Interviewer: A methionine at the very tip of the chain marks this site on our target, a zinc D-Ala-D-Ala carboxypeptidase from Bacteroidales.

The target sequence is: MTPNFPLAELLRSPTAQFHSVSNLPGMDELNALMDLAVYLLQPLRNAAGCPVTVTSGYRSPQLNKIVNGAKNSQHMKGQAADCTAPCGADRLLDILQSLNIPFDQAILYRKRNFLHLSYNPSNNRRQIIIKK

The starting antibody Fv is: VH: DVQLQESGPSLVKPSQTLSLTCSVTGDSIRRLHWSWIRKFPGNRLEYMGYVDPLGIPYYNPSLKSRISITRDTSKNQYYLDLNSVTTEDTATYYCANYFLDYWGQGTLVTVSA VL: DIVLTQSPATLSVTPGNSVSLSCRASQSVDLELHWYQQKSHESPRLLIKFVLFLMSGIPSRFSGSGSGTDFTLSINSVETEDFGMYFCQQDYSEPYTFGGGTKLEIK

Predicted starting complex, target first:
Amino acid sequence: MTPNFPLAELLRSPTAQFHSVSNLPGMDELNALMDLAVYLLQPLRNAAGCPVTVTSGYRSPQLNKIVNGAKNSQHMKGQAADCTAPCGADRLLDILQSLNIPFDQAILYRKRNFLHLSYNPSNNRRQIIIKK
Amino acid sequence: DVQLQESGPSLVKPSQTLSLTCSVTGDSIRRLHWSWIRKFPGNRLEYMGYVDPLGIPYYNPSLKSRISITRDTSKNQYYLDLNSVTTEDTATYYCANYFLDYWGQGTLVTVSA
Amino acid sequence: DIVLTQSPATLSVTPGNSVSLSCRASQSVDLELHWYQQKSHESPRLLIKFVLFLMSGIPSRFSGSGSGTDFTLSINSVETEDFGMYFCQQDYSEPYTFGGGTKLEIK
Repeated sequence: MTPNFPLAELLRSPTAQFHSVSNLPGMDELNALMDLAVYLLQPLRNAAGCPVTVTSGYRSPQLNKIVNGAKNSQHMKGQAADCTAPCGADRLLDILQSLNIPFDQAILYRKRNFLHLSYNPSNNRRQIIIKK
Repeated sequence: DVQLQESGPSLVKPSQTLSLTCSVTGDSIRRLHWSWIRKFPGNRLEYMGYVDPLGIPYYNPSLKSRISITRDTSKNQYYLDLNSVTTEDTATYYCANYFLDYWGQGTLVTVSA
Repeated sequence: DIVLTQSPATLSVTPGNSVSLSCRASQSVDLELHWYQQKSHESPRLLIKFVLFLMSGIPSRFSGSGSGTDFTLSINSVETEDFGMYFCQQDYSEPYTFGGGTKLEIK
């Protein structure tokens, strides 16, 4: 998909595997994941200079219910990824803003130290939300 | 709705530089990686390299000392320069988008004295 | 470099029969394997992306399977328009590479 974000990482779910549920996107969600990787995740990774790990990418509707995800989650559309990095989620957010990398939503989870990122080519709002 | 078109000479002499242009319509070359691929006689395909959204190239190591991929975002064009060509560089040259779902029509370049 | 070995080099088939084309990688490429068709005097056409995902406009008789190092393109009930060259390609690791191709021809 991109040098640092293969499709398997964007589909990987230990939770889906544990519950024996499918986590395969349709073509629309695959195309959204390709946009997410090319326009947001890979540029952010290049600027960070450290590994960026996708802990949750695409979620099938069944998987989203199991993880208590939002009813209209962008993860179900292939538009979102939850990311961690050794440099910290705060640092990823700083890089995202300073380099004007396009995004729809960025949610910083401070205690859990991860960054939720979404990309929607028809509506990139650059919305930032900080949560505990 | 992306369209790509290769242009350049069809004949190049040995030791010269092969220079090709890819004109892109329907998308901005600023936003994606854009690729060059060639097909040798005998149906062997070689991925030559790409230019990324920041204008930074990646080159196949087999070509690294001879290849240059550049772009002009104001013209929505990107370019291939292959130095010091030999008859072994005779091939059909394709430009393509990053995911290789849109290809140019291809242009045959013959290297011959 | 990741070497993709396609077999057979040539496959002769009577229209209506089904075929399987093999692509084997020298090391794992996960799901980063794609299939192309190229007919004479045409540019390559992407058939299947990421092993499994059939591109829009490609007939449903085409399918892909495999993961890691062993991949298969299957064509159920081959039609006359299916004859030509078939290539696999990986973009898991740079340099990106293509297989040597399988020629599908009429028996």

Designer: Every structure and outcome here comes from computation, not measurement. Numbering runs sequentially along each chain; H: and L: mark the antibody's heavy and light chains, and unprefixed residues are the target's. Each trial modifies the template, the best design so far.

Interviewer: H:Arg31 rests on Tyr39, and L:Phe50 sits among Met1, Leu7, Leu30 and Met34. Is predicted binding lower or higher after H:Arg31→Tyr with L:Phe50→Arg?

Designer: Much lower, with no reliable binding arrangement. Burying a charge in that hydrophobic patch is a likely cause, though the replacements aren't separated.

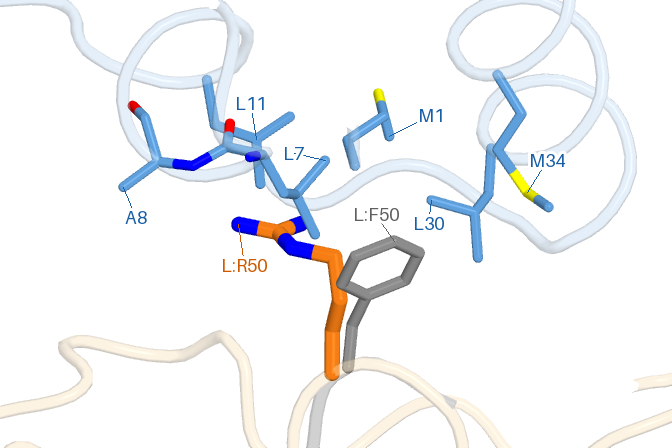
L:Phe50→Arg on the template's pose near Met1, Leu7, Leu30 and Met34, with the old side chain gray, the new orange and target residues blue. Throughout, dashed lines are the polar contacts of just the one model drawn; the text counts only contacts that most of the models share.

Interviewer: H:His33 grazes Val38, while L:Glu32 touches Pro6 and hydrogen-bonds to the backbone of Met1 and Leu7. What would you expect from H:His33→Lys with L:Glu32→Ile?

Designer: Probably far weaker binding. The antibody's placement becomes uncertain, perhaps because isoleucine's side chain cannot accept those hydrogen bonds.

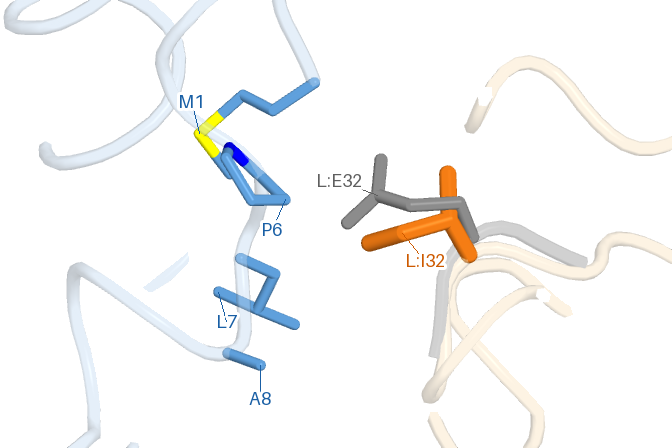
L:Glu32→Ile on the template's pose near Met1, Pro6 and Leu7.

Interviewer: H:Phe99, in the third heavy-chain loop, contacts Val38 and shares Met1 and Met34 with L:Phe50. Does H:Phe99→Trp with L:Phe50→Trp at least match the template?

Designer: No, it is predicted to fall short. L:Trp50 keeps the same partners, but H:Trp99 now lies against Met27, Leu30 and Met34 and hydrogen-bonds to Asn31, while framework residue L:Lys49 loses Met34. The larger rings may crowd this helix.

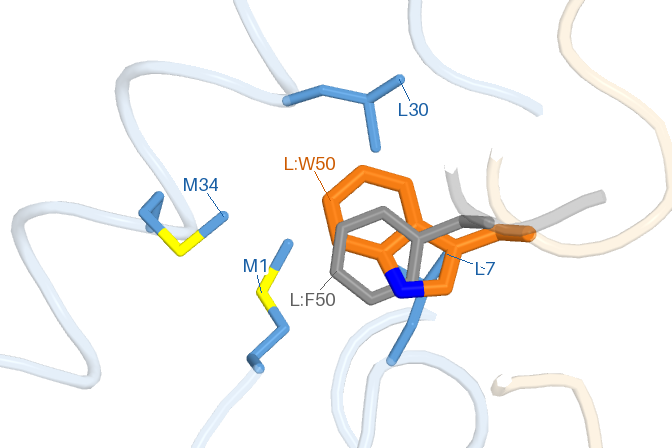
L:Phe50→Trp among Met1, Leu7, Leu30 and Met34.

Interviewer: Both H:His33 and H:Phe99 border Val38. Does H:His33→Leu with H:Phe99→Tyr bring stronger binding?

Designer: Yes, stronger in the prediction, and this becomes the template. H:Leu33 nestles against Val38 and Tyr39. H:Tyr99 leaves Met1, keeps Met34 and Val38, and hydrogen-bonds to Asp35. L:Lys49 also gains Met27, Leu30 and a hydrogen bond to Asn31. Added hydrophobic contact and a well-placed hydroxyl plausibly both help.

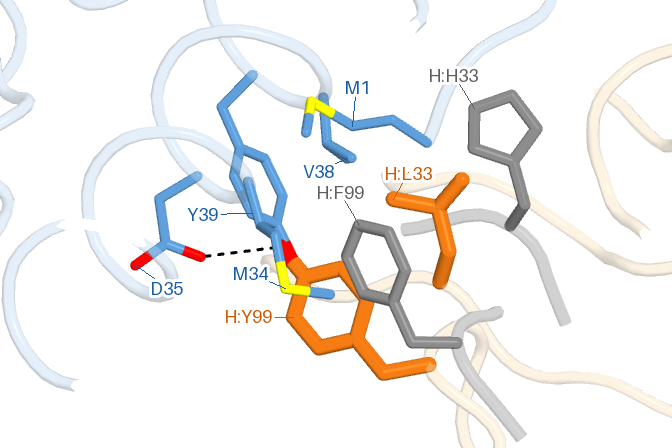
H:His33→Leu and H:Phe99→Tyr beside Met34, Asp35, Val38 and Tyr39.

Interviewer: H:Leu32 leans on Tyr39; H:Tyr98 touches Val38 and hydrogen-bonds to Met1's backbone. Does H:Leu32→Ile with H:Tyr98→Asn gain affinity?

Designer: No, predicted affinity drops sharply. H:Ile32 only skims Tyr39, H:Asn98 has no stable partner, and L:Tyr92 loses Pro6. Asparagine is probably too short to bridge Met1 and Val38, and a new bond from H:Arg31's backbone to Tyr39 doesn't compensate.

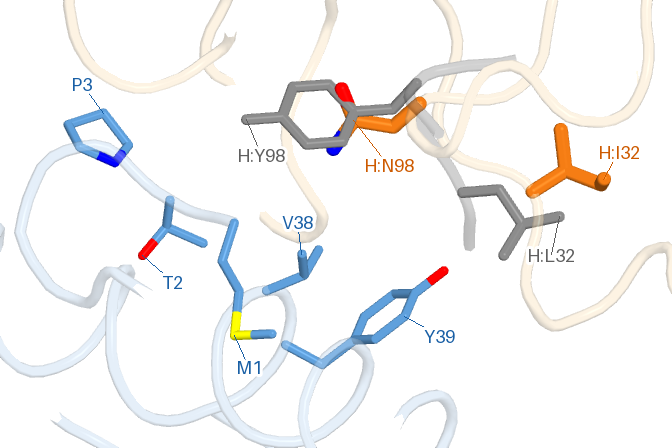
H:Leu32→Ile and H:Tyr98→Asn near Met1, Val38 and Tyr39.

Interviewer: L:Phe50 occupies its hydrophobic patch, and L:Asp91 hydrogen-bonds to Met1's backbone. Is binding lower or higher after L:Phe50→Glu with L:Asp91→Thr?

Designer: Lower, as modelled. L:Glu50 loses Met34, L:Thr91 hardly reaches Met1, and H:Tyr98 loses its bond there. At Tyr39, H:Pro53 takes over from H:Leu32. A carboxylate probably suits the patch poorly, and the looser hold on Met1 may add to the cost.

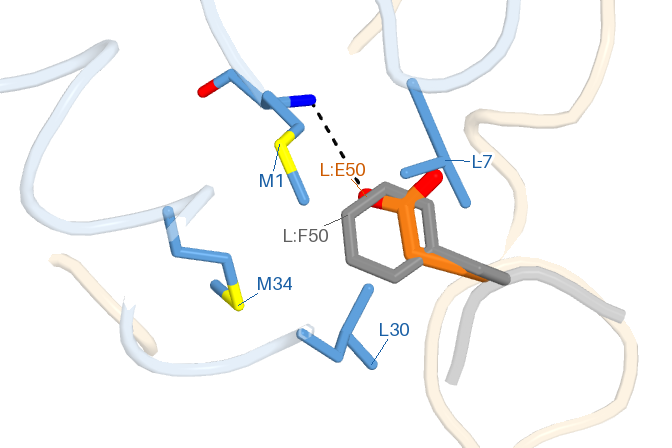
L:Phe50→Glu among Met1, Leu7, Leu30 and Met34.

Interviewer: H:Leu33 covers Val38 and Tyr39, and L:Glu94 meets Pro3. What should H:Leu33→Asn with L:Glu94→Asp do to binding, if anything?

Designer: Essentially nothing is expected, so the template stays. H:Asn33 gives up Val38 and L:Asp94 only brushes Pro3. However, Tyr39 gains a hydrogen bond with H:Asn33's backbone and contact with H:Pro53, which may offset the losses.

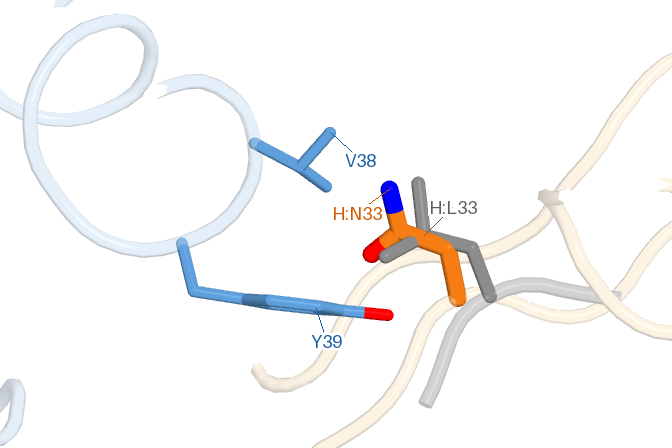
H:Leu33→Asn beside Val38 and Tyr39.

Interviewer: H:Tyr99 bonds to Asp35, and L:Glu32 to the Met1 and Leu7 backbone. I need something as good as the template. Does H:Tyr99→Phe with L:Glu32→Arg clear that bar?

Designer: No, the prediction falls far short and yields no trustworthy complex. The starting design accommodates H:Phe99, so I mainly suspect arginine, which puts a bulky hydrogen-bond donor where an acceptor fits.

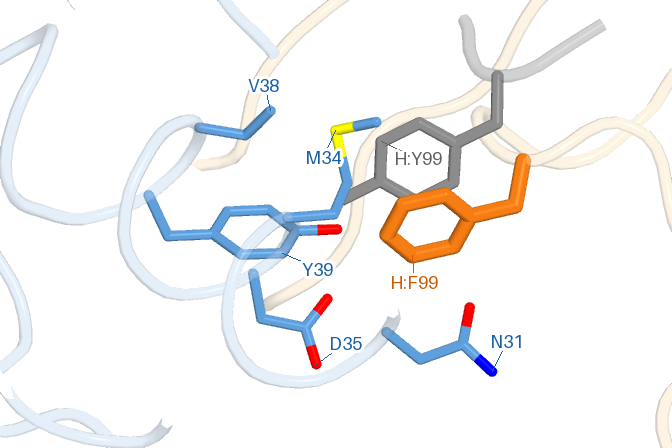
H:Tyr99→Phe near Met34, Asp35 and Val38.

Interviewer: H:Tyr98 bonds to Met1, H:Tyr99 to Asp35, and both touch Val38. Does H:Tyr98→Phe with H:Tyr99→Ile strengthen binding?

Designer: No, computed binding weakens greatly. The antibody shifts: H:Phe98 moves onto Thr2 and Pro3, H:Ile99 scarcely reaches Met1 or Met34, and H:Leu33 trades Val38 and Tyr39 for Pro3. The two tyrosines seem to help keep the heavy chain aligned.

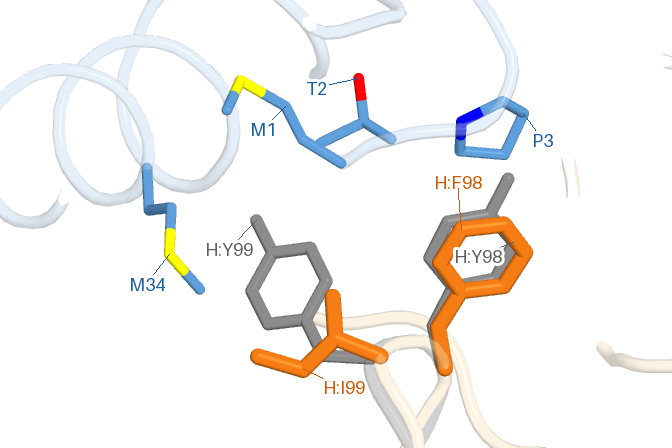
H:Tyr98→Phe and H:Tyr99→Ile near Met1, Thr2, Pro3 and Met34, with the template overlaid on the new pose.

Interviewer: L:Glu32 holds the Met1 and Leu7 backbone, and L:Glu94 touches Pro3. Is L:Glu32→Ile with L:Glu94→Asn a gain in affinity?

Designer: No, a large predicted loss, without a dependable placement. Every pair that removes L:Glu32 behaves this way, which implicates its carboxylate without isolating it.

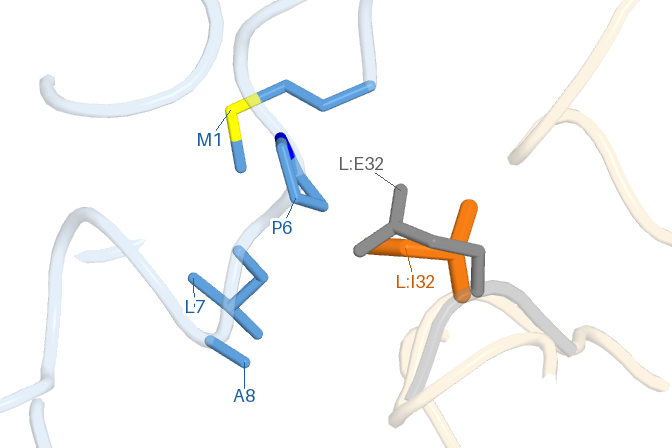
L:Glu32→Ile on the template's pose beside Met1, Pro6, Leu7 and Ala8.

Interviewer: L:Tyr92 lies against Pro6, and H:Tyr99 bonds to Asp35. Does binding go down or up with H:Tyr99→Phe and L:Tyr92→His?

Designer: Down, by prediction. H:Phe99 retains Met34 and Val38 but lacks the hydroxyl for Asp35, L:His92 makes no lasting contact, and L:Lys49 loses Met27. Either replacement could be responsible.

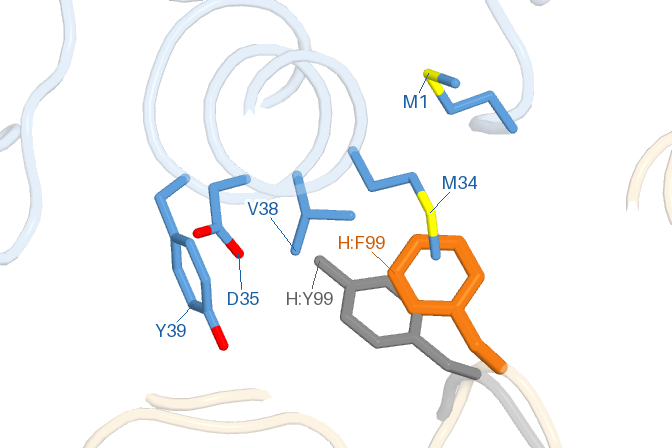
H:Tyr99→Phe beside Met1, Met34, Asp35 and Val38.

Interviewer: H:Arg31 now just grazes Tyr39, while L:Phe53, in the second light-chain loop, rests on Pro25 and Leu30. What do you expect from H:Arg31→Lys with L:Phe53→Tyr?

Designer: Probably stronger binding, and both enter the template. L:Tyr53 keeps those partners, adds Met27 and hydrogen-bonds to Pro25's backbone. H:Lys31 remains marginal, so the new hydroxyl is the likelier contributor.

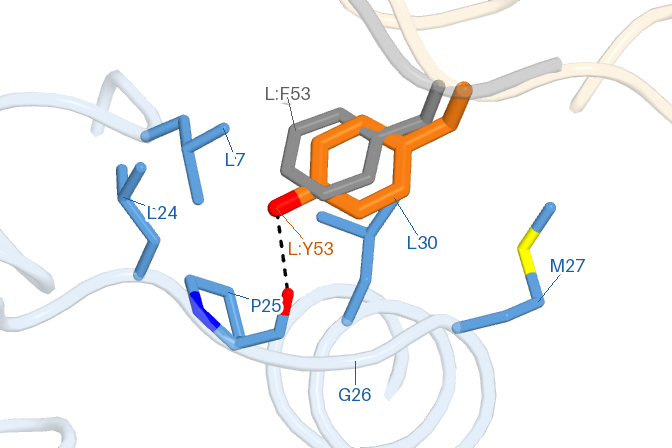
L:Phe53→Tyr near Pro25, Met27 and Leu30.

Interviewer: L:Asp30 skims Pro6 and Ala8, and L:Asp91 bonds to Met1's backbone. Does L:Asp30→Glu with L:Asp91→Ser measure up to the template?

Designer: Yes, it is predicted to surpass it, and both carry forward. The longer L:Glu30 settles against Ala8. L:Ser91 keeps a bond to Met1's backbone and adds one through its own backbone, while L:Tyr53 gains Gly26. Extra reach at the rim and a smaller residue beside Met1 may both help.

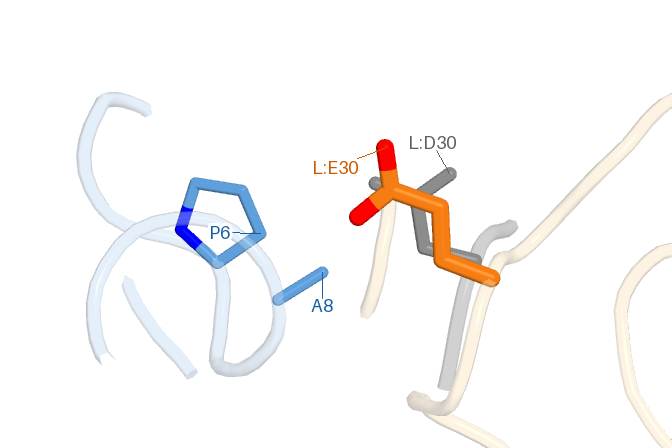
L:Asp30→Glu beside Pro6 and Ala8.

Interviewer: H:Pro53 hardly meets Tyr39, and L:Met55 only brushes Met27. Does H:Pro53→Phe with L:Met55→Glu produce stronger binding?

Designer: No, modelled binding is about equal, so the template stands. H:Phe53 reaches Tyr39, Pro43 and Ile101, and L:Glu55 stays peripheral. Meanwhile L:Tyr53 loses Gly26 and L:Ser91 its backbone-to-backbone bond, possibly cancelling the gain.

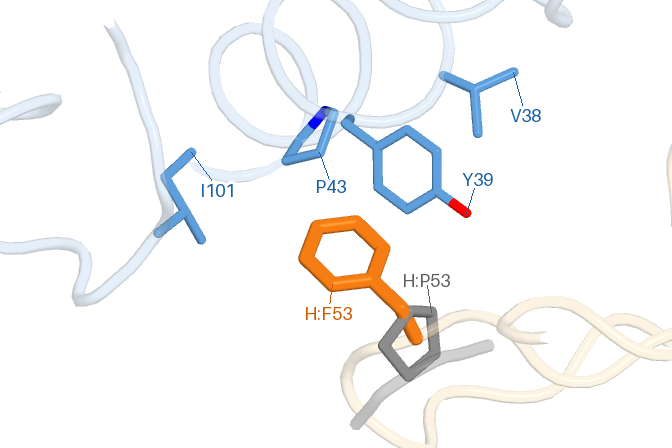
H:Pro53→Phe near Tyr39, Pro43 and Ile101.

Interviewer: In the third light-chain loop, L:Ser91 grips Met1, and L:Tyr96 lightly touches Met1, Thr2 and Pro3. Does L:Ser91→Tyr with L:Tyr96→Gln improve affinity?

Designer: No, it greatly reduces predicted affinity. L:Tyr91 loses the Met1 bonds, L:Gln96 finds no consistent partner, and L:Leu31 loses Leu7. A ring probably cannot fit where serine does, though removing L:Tyr96 may also matter.

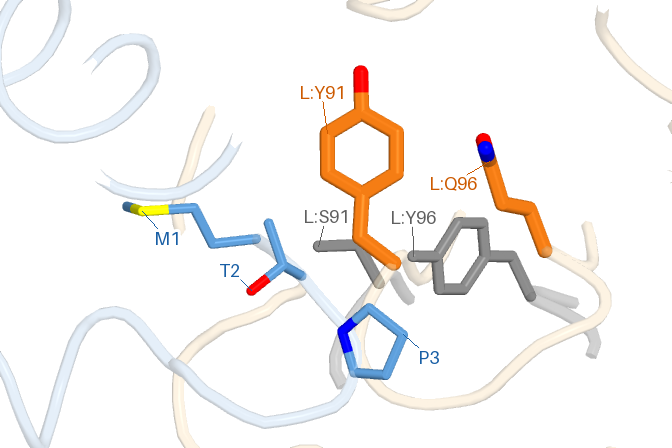
L:Ser91→Tyr and L:Tyr96→Gln beside Met1, Thr2 and Pro3.

Interviewer: H:Leu33 contacts Val38 and Tyr39; L:Tyr53 spans Pro25, Gly26, Met27 and Leu30. Is binding lower or higher after H:Leu33→Lys with L:Tyr53→Ala?

Designer: Far lower, as computed. H:Lys33 still touches Val38 and bonds to Tyr39 through its own backbone, but L:Ala53 merely grazes Met27 and Leu30. Losing the tyrosine probably costs most, although lysine may contribute.

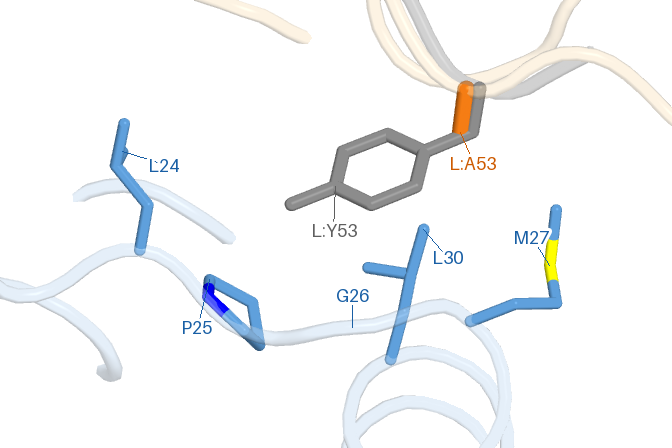
L:Tyr53→Ala near Pro25, Gly26, Met27 and Leu30.

Interviewer: Which design is best overall?

Designer: The one combining H:Arg31→Lys, H:His33→Leu, H:Phe99→Tyr, L:Asp30→Glu, L:Phe53→Tyr and L:Asp91→Ser. It is predicted to bind far better than the start, with a confidently modelled interface.

Its sequence is: VH: DVQLQESGPSLVKPSQTLSLTCSVTGDSIRKLLWSWIRKFPGNRLEYMGYVDPLGIPYYNPSLKSRISITRDTSKNQYYLDLNSVTTEDTATYYCANYYLDYWGQGTLVTVSA VL: DIVLTQSPATLSVTPGNSVSLSCRASQSVELELHWYQQKSHESPRLLIKFVLYLMSGIPSRFSGSGSGTDFTLSINSVETEDFGMYFCQQSYSEPYTFGGGTKLEIK

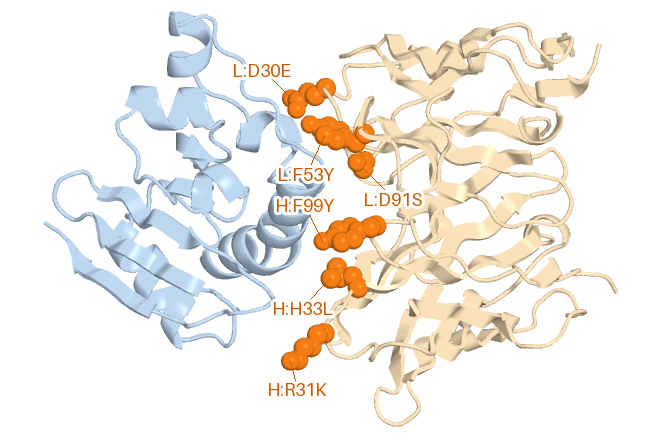
The final complex, with the target pale blue, the antibody pale orange and side chains that differ from the start as orange spheres.

Interviewer: What does this target want from a binder?

Designer: The predictions favor hydrogen bonds to Met1's backbone from acidic L:Glu32, small polar L:Ser91 and H:Tyr98, with L:Phe50 filling the neighbouring hydrophobic patch. They favor tyrosine where a ring can lie flat while its hydroxyl finds a partner: H:Tyr99 at Asp35 and L:Tyr53 at Pro25. H:Leu33, L:Lys49, L:Glu30 and L:Tyr92 complete the surface.

Because the replacements come in pairs, individual roles are inferences. Still, the predictions argue against removing the L:Glu32 carboxylate, putting charge at L:50, pairing tryptophans at L:50 and H:99, adding bulk at L:91, or stripping the rings from H:98, H:99 and L:53.